A helical minibinder against a VOC domain-containing protein

We start with a 90-residue minibinder that lays its first and fifth helices across the strands of its target, a VOC domain-containing protein. Every structure and binding outcome here is a computational prediction, and none comes from an assay.

The starting design is: SLTNKELSQRLMQTMKDVWASATPEERAELVRIAQNVARDPYDPDAVEELIEFLRKMAPGVDMGKIAKFMREQGEILQFLARKFLRRFAK

The target is: MADASGAVESQDTVRSAGPWPRGIGAVTLFVEDLTTTKDFYEAVFGLPLIFEDDVSAVFKFENTLINLLNVSEAPELIRPAAVASADSGARMQFTIEVDDVDAMCAELSRRGVELLNGPMDRPWGIRTACFRDPAGNIWEIAH

Co-folded model of the target and the binder:
């Protein structure tokens, strides 16, 4: 994976000394319905919106930006790859560590979120629940 | 005080306005400066060069809070610089 780090190695901070000095700066999520997905991220996560224009809404999740980007913008970014159709199933899952999965599930229910699974105790000793955003991305909360 | 969204929107609008009025030579300079910021938004020389370029090119804009924001919000600044470059530096 030497290729992934070669273009970005001008970091000055001591905390950035490893081969991946700043971690993931941004995750771009390709969305078909930007308005609906933006509203979900505001209502469900309560994250600060730090930029928007006609094709994007950008939220700050601690040290990572979540860039909701209309799929129309994807070919320029990822060709020759294509964005999978919205109903192609899941290829990734985000995990948020929370203090109390059951309490967070109750809060998500109040915010109108239908869980995909859980809350449940996993055989490997953690408690989890999952839900989908409107673009089909899987989010897990874990304790 | 102004939110990160307000400052982000003002920064991007300032860069767009500068782009719209710039000569080809000034556009090339803005691209070079934005590329340096996108490469390392934590390099104070790169950040200060962009601040000073915008002050020069947009003297009517109050850069005080925008500059403070640019120095403090490296992840956001990097993202905005990349977004600008993608749209304009083709």
């Amino acid at each position: 994976m030497a290729d992934a780090s070669g273009a970005v190695e001008s970091q000055d901070t001591v905390r950035s000394a490893g081969p991946w000095p700043r971690g993931i700066g941004a995750v771009t999520l390709f969305v078909e319905d930007l308005t609906t997905t933006k509203d979900f991220y505001e209502a469900v996560f309560g994250l600060p919106l730090i930029f928007e224009d006609d094709v994007s809404a950008v939220f700050k999740f601690e040290n990572t930006l979540i860039n909701l980007l209309n799929v129309s913008e994807a070919p320029e970014l990822i060709r020759p790859a294509a964005v999978a159709s919205a109903d192609s199933g899941a290829r990734m899952q985000f995990t948020i560590e929370v203090d109390d999965v059951d309490a967070m599930c109750a809060e998500l229910s109040r915010r109108g979120v239908e869980l995909l699974n859980g809350p449940m105790d996993r055989p490997w000793g953690i408690r989890t629940a999952c839900f989908r955003d409107p673009a089909g991305n899987i989010w897990e909360i874990a304790h | 005080s102004l939110t990160n969204k307000e400052l982000s929107q003002r920064l991007m609008q300032t860069m767009k306005d500068v782009w719209a009025s710039a000569t080809p030579e000034e556009r090339a300079e803005l691209v070079r400066i934005a590329q340096n910021v996108a490469r390392d938004p934590y390099d104070p020389d790169a950040v200060e060069e962009l601040i000073e370029f915008l002050r020069k090119m947009a003297p009517g804009v109050d850069m005080g809070k925008i500059a403070k924001f640019m120095r403090e919000q490296g992840e956001i600044l990097q993202f905005l610089a990349r977004k600008f470059l993608r749209r304009f530096a083709k």

On the binder's first helix, Lys5, Ser8, Gln9 and Met12 meet the target stretch from Leu49 to Glu52. On its fifth, Phe79 rests on the target's strands, while Lys83 pairs with target Asp53 and Arg86 reaches Glu73 and Glu76 on a target helix. Each variant edits the best binder so far, which we call the incumbent.

The first variant combines p.Asn4Trp, p.Ser8Tyr, p.Phe79Leu and p.Lys90Asn. Asn4 grazes target Ile50, and Ser8 hydrogen-bonds to that residue's backbone and touches target Phe51. Phe79 covers target Val58, Leu65 and Asn67, and Lys90 pairs with target Glu76. This variant is predicted to bind far worse. No reliable placement emerges, so we cannot tell which edit is responsible.

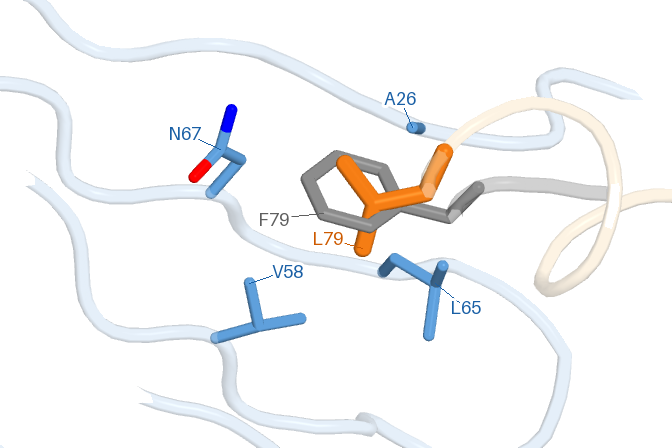
The p.Phe79Leu site, with the old side chain gray, the new one orange, and target Ala26, Val58, Leu65 and Asn67 blue. Each close-up shows one of several predicted models, with close polar atoms joined by dashes; the text counts only contacts that most of the models share.

Next come p.Lys5Tyr, p.Arg82Trp, p.Lys83Met and p.Arg86Phe. Lys5 forms a salt bridge with target Glu52, Lys83 with target Asp53, and Arg86 with target Glu73 and Glu76, while Arg82 has no consistent partner. The modelled interaction gets stronger, and this becomes the incumbent. Tyr5 lies along target Leu49 to Glu52, hydrogen-bonding to the glutamate. Met83 touches target Phe51, Phe86 meets target Glu76 and Leu77, and Trp82 makes no lasting contact. The binder's Arg87 now pairs with target Asp53. Nonpolar packing may outweigh the lost salt bridges, but the credit belongs to the group.

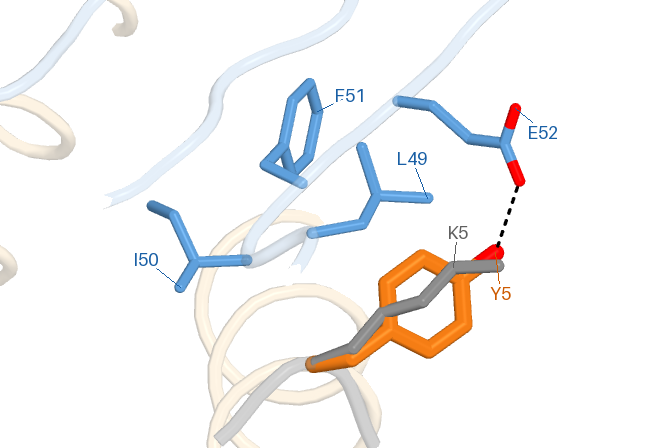
The p.Lys5Tyr site beside target Leu49, Ile50, Phe51 and Glu52.

With p.Asn4Asp, we put a charge on a first-helix residue that only brushes target Ile50. Predicted binding is essentially unchanged, and Asn4 stays. Aspartate makes the same glancing contact, probably too peripheral to matter.

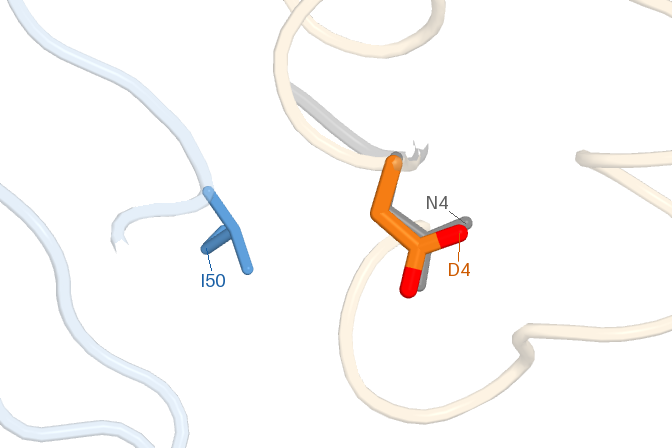
The p.Asn4Asp site beside target Ile50.

On the fifth helix, p.Glu75Leu replaces a glutamate that forms a salt bridge with target Lys60. The result is a better predicted binder, and we carry it forward. Leucine settles against target Gly25, Asn63, Thr64 and Leu65. Covering this patch plausibly gains more than an ion pair that must compete with water.

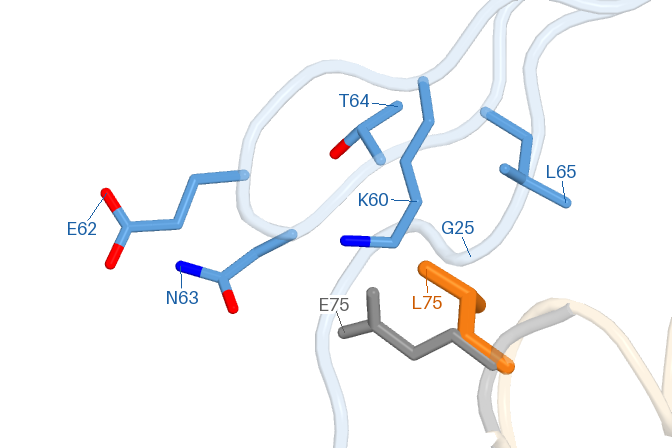
The p.Glu75Leu site with target Gly25, Lys60 and Glu62 to Leu65.

Next door, p.Ile76Tyr changes a residue resting on target Ile50 and Lys60. The modelled interaction gets much weaker, so Ile76 stays. Tyrosine keeps both partners and adds target Leu65, so the contacts alone do not explain the loss. Perhaps the ring is too large to sit comfortably.

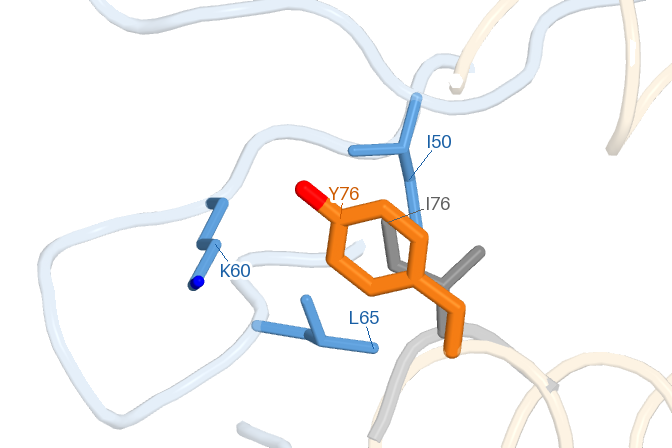
The p.Ile76Tyr site with target Ile50, Lys60 and Leu65.

Now take p.Gln9Val, p.Leu75Asn, p.Phe79Val and p.Phe86Leu together. Gln9 touches target Phe51 and the Glu52 backbone, Leu75 and Phe79 flank target Leu65, and Phe86 leans on target Glu76 and Leu77. This is a far poorer predicted binder, and the incumbent stands. The model finds no dependable arrangement for the pair. Shrinking or polarizing several hydrophobic side chains may strip away too much packing, though no edit is isolated.

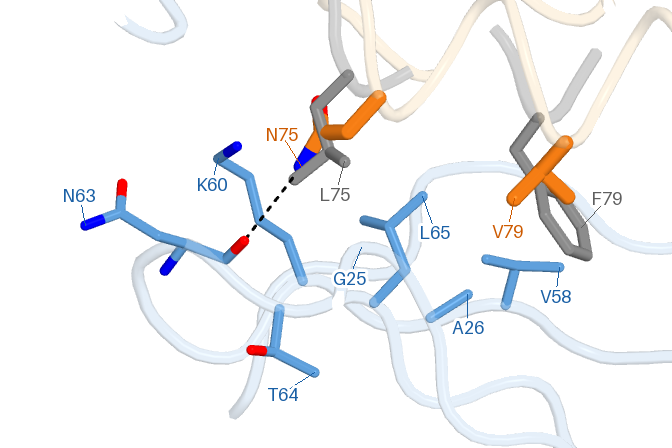
The p.Leu75Asn and p.Phe79Val sites, with target residues including Val58, Asn63 and Leu65.

The edit p.Thr14Ile alters a first-helix residue with no regular target partner. It is expected to make little difference, and we keep threonine. Isoleucine also fails to engage the target, which probably explains the tie.

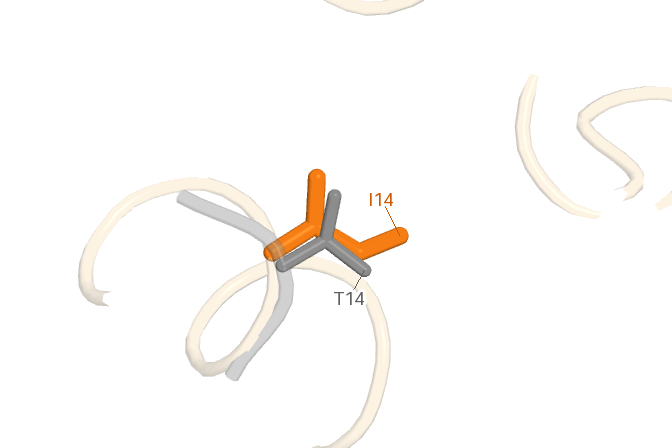
The p.Thr14Ile site, with no target residue near enough to draw.

Then comes p.Trp82Ile, on the fifth helix. In the current incumbent, the tryptophan rests against target Leu77. The edit is expected to hurt and is dropped. Isoleucine loses that contact, perhaps because it is short, and its branching near the backbone may also suit a helix less well.

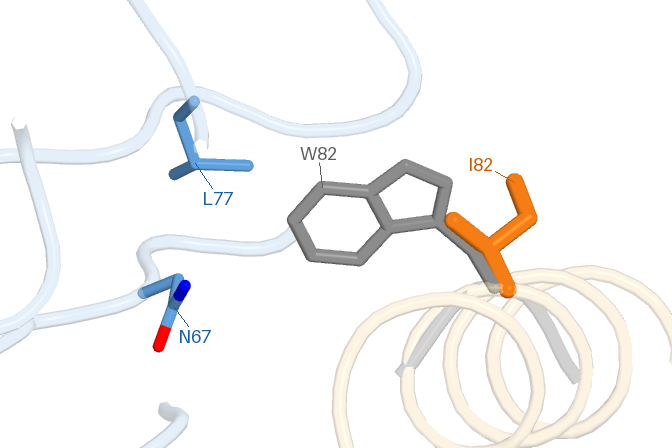
The p.Trp82Ile site with target Asn67 and Leu77.

At the same position, p.Trp82Tyr swaps the ring touching target Leu77 for a smaller one. Predicted binding holds about level, and Trp82 remains. Tyrosine has no persistent contact either, so losing Leu77 cannot by itself explain the isoleucine result. Aromatic character or local helix geometry may matter more.

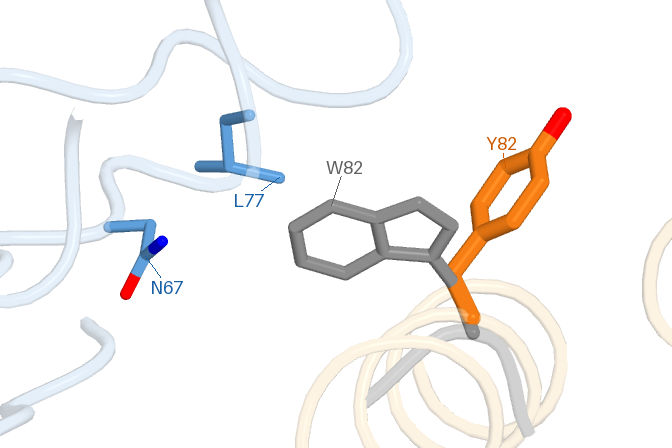
The p.Trp82Tyr site with target Asn67 and Leu77.

With p.Leu75Phe, we enlarge the side chain lying on target Gly25 and Asn63 to Leu65. The variant is predicted to bind worse, so leucine stays. Phenylalanine retains those neighbours and adds target Lys60. A wider footprint need not be a closer fit, and this patch may prefer a compact aliphatic group.

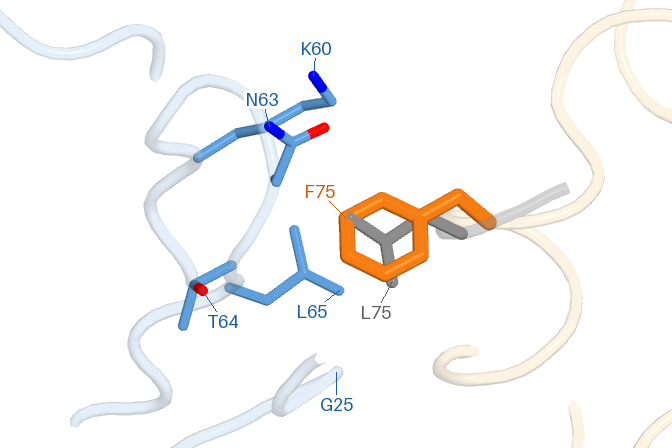
The p.Leu75Phe site with target Gly25, Lys60 and Asn63 to Leu65.

One turn along, p.Phe79Met replaces the ring covering target Ala26, Val58, Leu65 and Asn67. The modelled interaction weakens, and we keep Phe79. Methionine holds all of these but Ala26, while binder Ser8 regains a contact with target Phe51. A rigid, flat ring probably covers the strands better than a flexible chain.

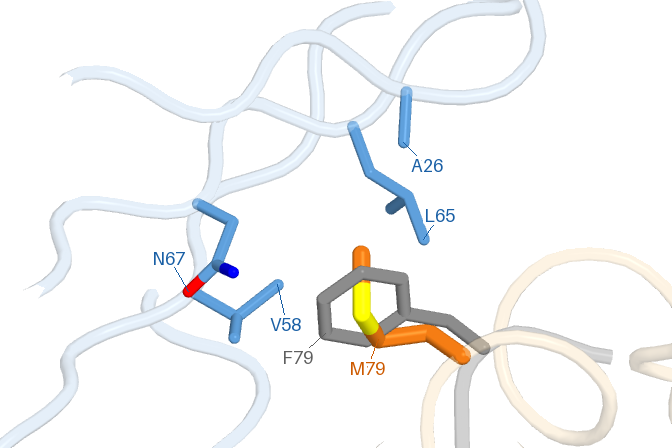
The p.Phe79Met site with target Ala26, Val58, Leu65 and Asn67.

Back on the first helix, p.Gln9Met changes a glutamine that touches target Phe51 and hydrogen-bonds to the backbone of target Glu52. The prediction scarcely moves, and the incumbent stays. Methionine preserves the packing without the hydrogen bond, suggesting that a slender nonpolar chain can make up for that bond.

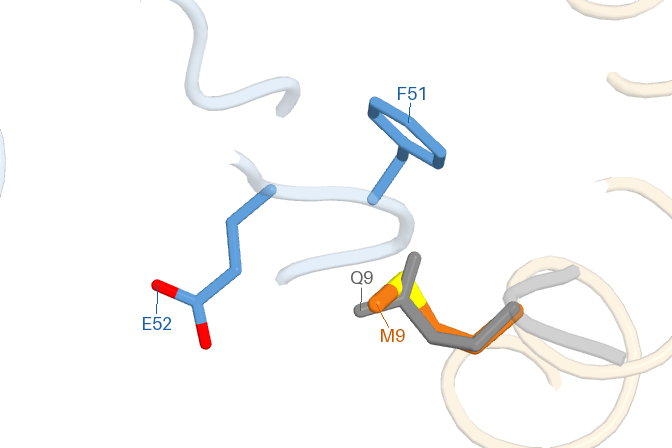
The p.Gln9Met site with target Phe51 and Glu52.

The edit p.Gln9Tyr puts a ring in place of that same glutamine, beside target Phe51 and Glu52. Predicted binding is far worse, and the edit is discarded. Tyrosine holds neither contact, possibly because its ring cannot follow the path of a flexible chain.

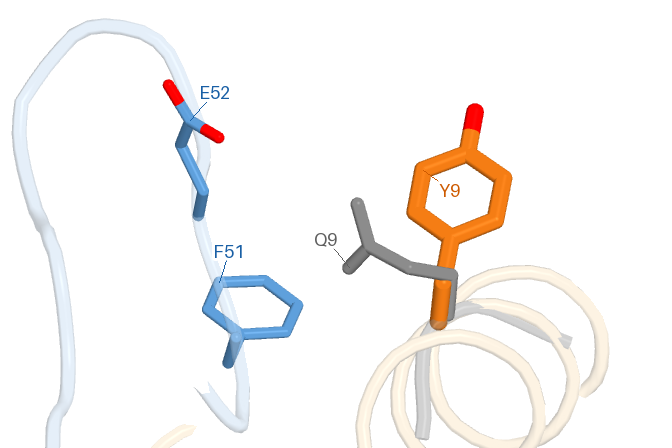
The p.Gln9Tyr site with target Phe51 and Glu52.

Now p.Tyr5Asn shortens the residue that spans target Leu49 to Glu52 and hydrogen-bonds to the latter. We get a poorer predicted binder and retain Tyr5. Asparagine reaches only target Leu49 and Ile50, although binder Ser8 again picks up target Phe51. Tyrosine's reach, its hydroxyl, or both appear useful here.

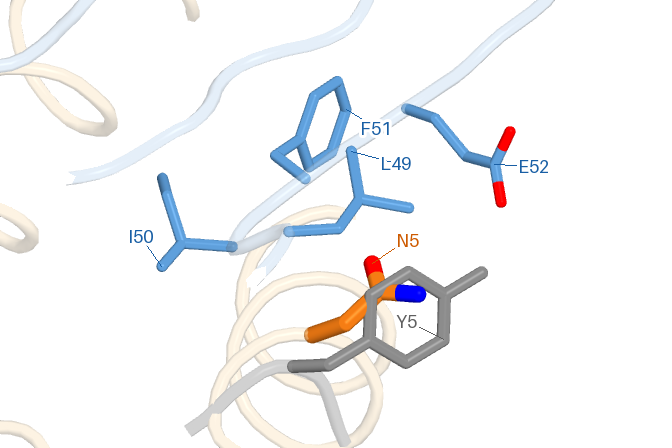
The p.Tyr5Asn site with target Leu49, Ile50, Phe51 and Glu52.

On the fifth helix, p.Met83Tyr replaces a methionine whose only partner is target Phe51. This variant is predicted to bind better and becomes the incumbent. Tyrosine keeps that partner, adds target Asp53 and Ser56, and hydrogen-bonds to the aspartate. Elsewhere in the binder, Phe86 gains target Leu69 and Glu73, Ser8 regains target Phe51, and Phe79 loses target Ala26. A ring with a polar tip seems well matched to this boundary between aromatic and acidic surface.

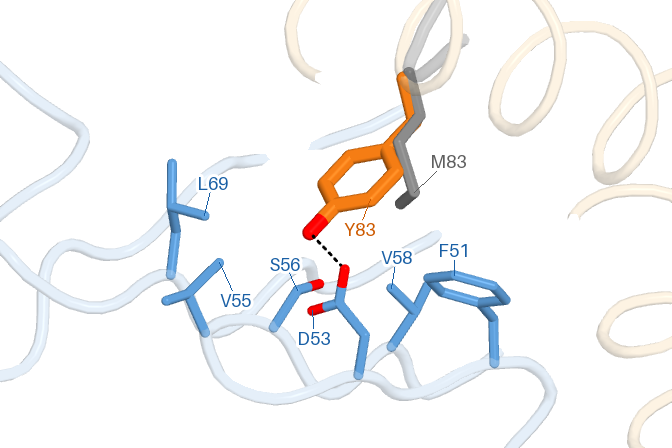
The p.Met83Tyr site, with target residues including Phe51, Asp53 and Ser56.

With p.Leu75Ile, we move the branch point of the side chain touching target Gly25 and Asn63 to Leu65. The modelled interaction is about as strong as before, and leucine stays. Isoleucine touches only target Asn63 and Leu65, so moderate size and nonpolar character may matter more than touching the whole patch.

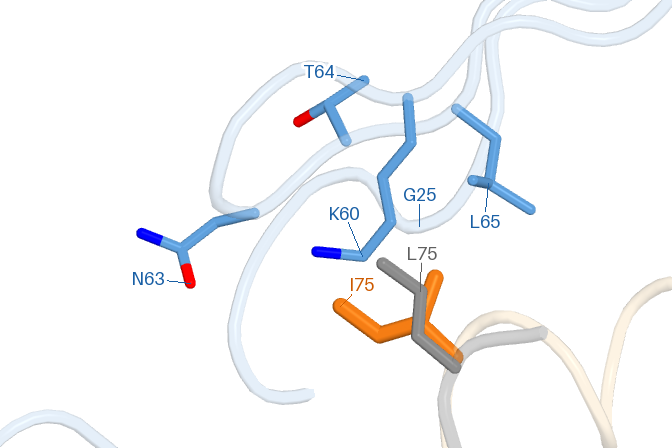
The p.Leu75Ile site with target Gly25, Lys60 and Asn63 to Leu65.

The edit p.Gln9Phe returns to the glutamine against target Phe51 and the Glu52 backbone. It is expected to hurt, and Gln9 stays. Like tyrosine, phenylalanine makes no stable contact, which suggests that the ring itself fits poorly.

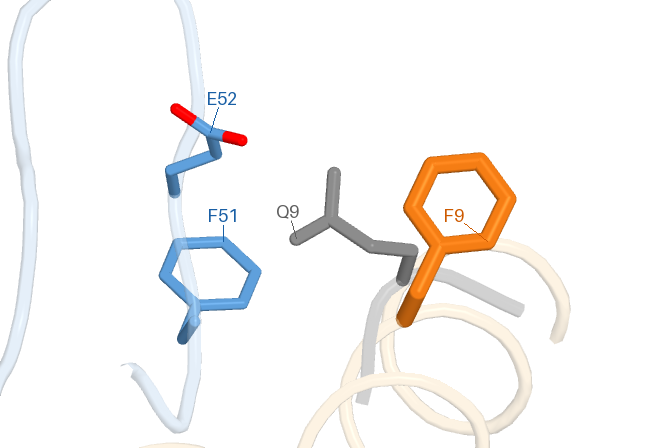
The p.Gln9Phe site with target Phe51 and Glu52.

The best design overall carries p.Lys5Tyr, p.Glu75Leu, p.Arg82Trp, p.Lys83Tyr and p.Arg86Phe relative to the start. It is predicted to bind far better than the starting design, with a confidently modelled interface.

Its sequence is: SLTNYELSQRLMQTMKDVWASATPEERAELVRIAQNVARDPYDPDAVEELIEFLRKMAPGVDMGKIAKFMREQGLILQFLAWYFLFRFAK

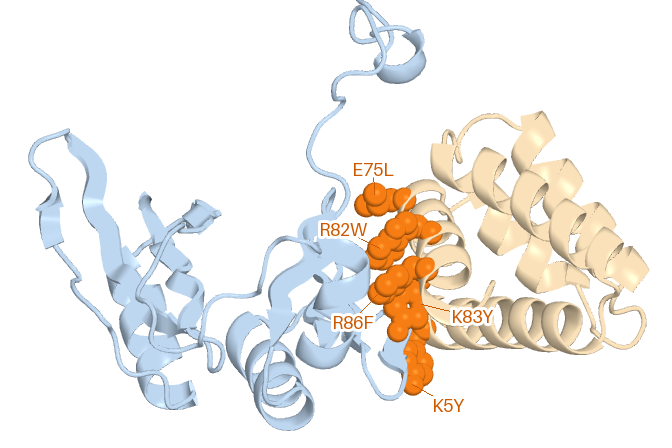
The final complex, with the target pale blue, the binder pale orange, and side chains that differ from the start as orange spheres.

So what does this target want? The predictions favor a binder that surrounds target Phe51, here using Tyr5, Ser8, Gln9, Met12, Leu80 and Tyr83. Tyrosines suit binder positions 5 and 83, where they can both pack and hydrogen-bond to an acidic side chain. Along the binder's fifth helix, the predictions favor leucine or isoleucine at 75, isoleucine at 76, phenylalanine at 79 and an aromatic residue at 82. The binder's Phe86 covers the target helix, and its Arg87 and Lys90 pair with nearby target acids, though none of these is tested alone.

The predictions argue against aromatic rings at binder positions 9, 75 and 76, and against giving up the rings at 5, 79 and 82. They favor hydrophobic side chains sized to each patch, with a polar tip where the target offers a partner.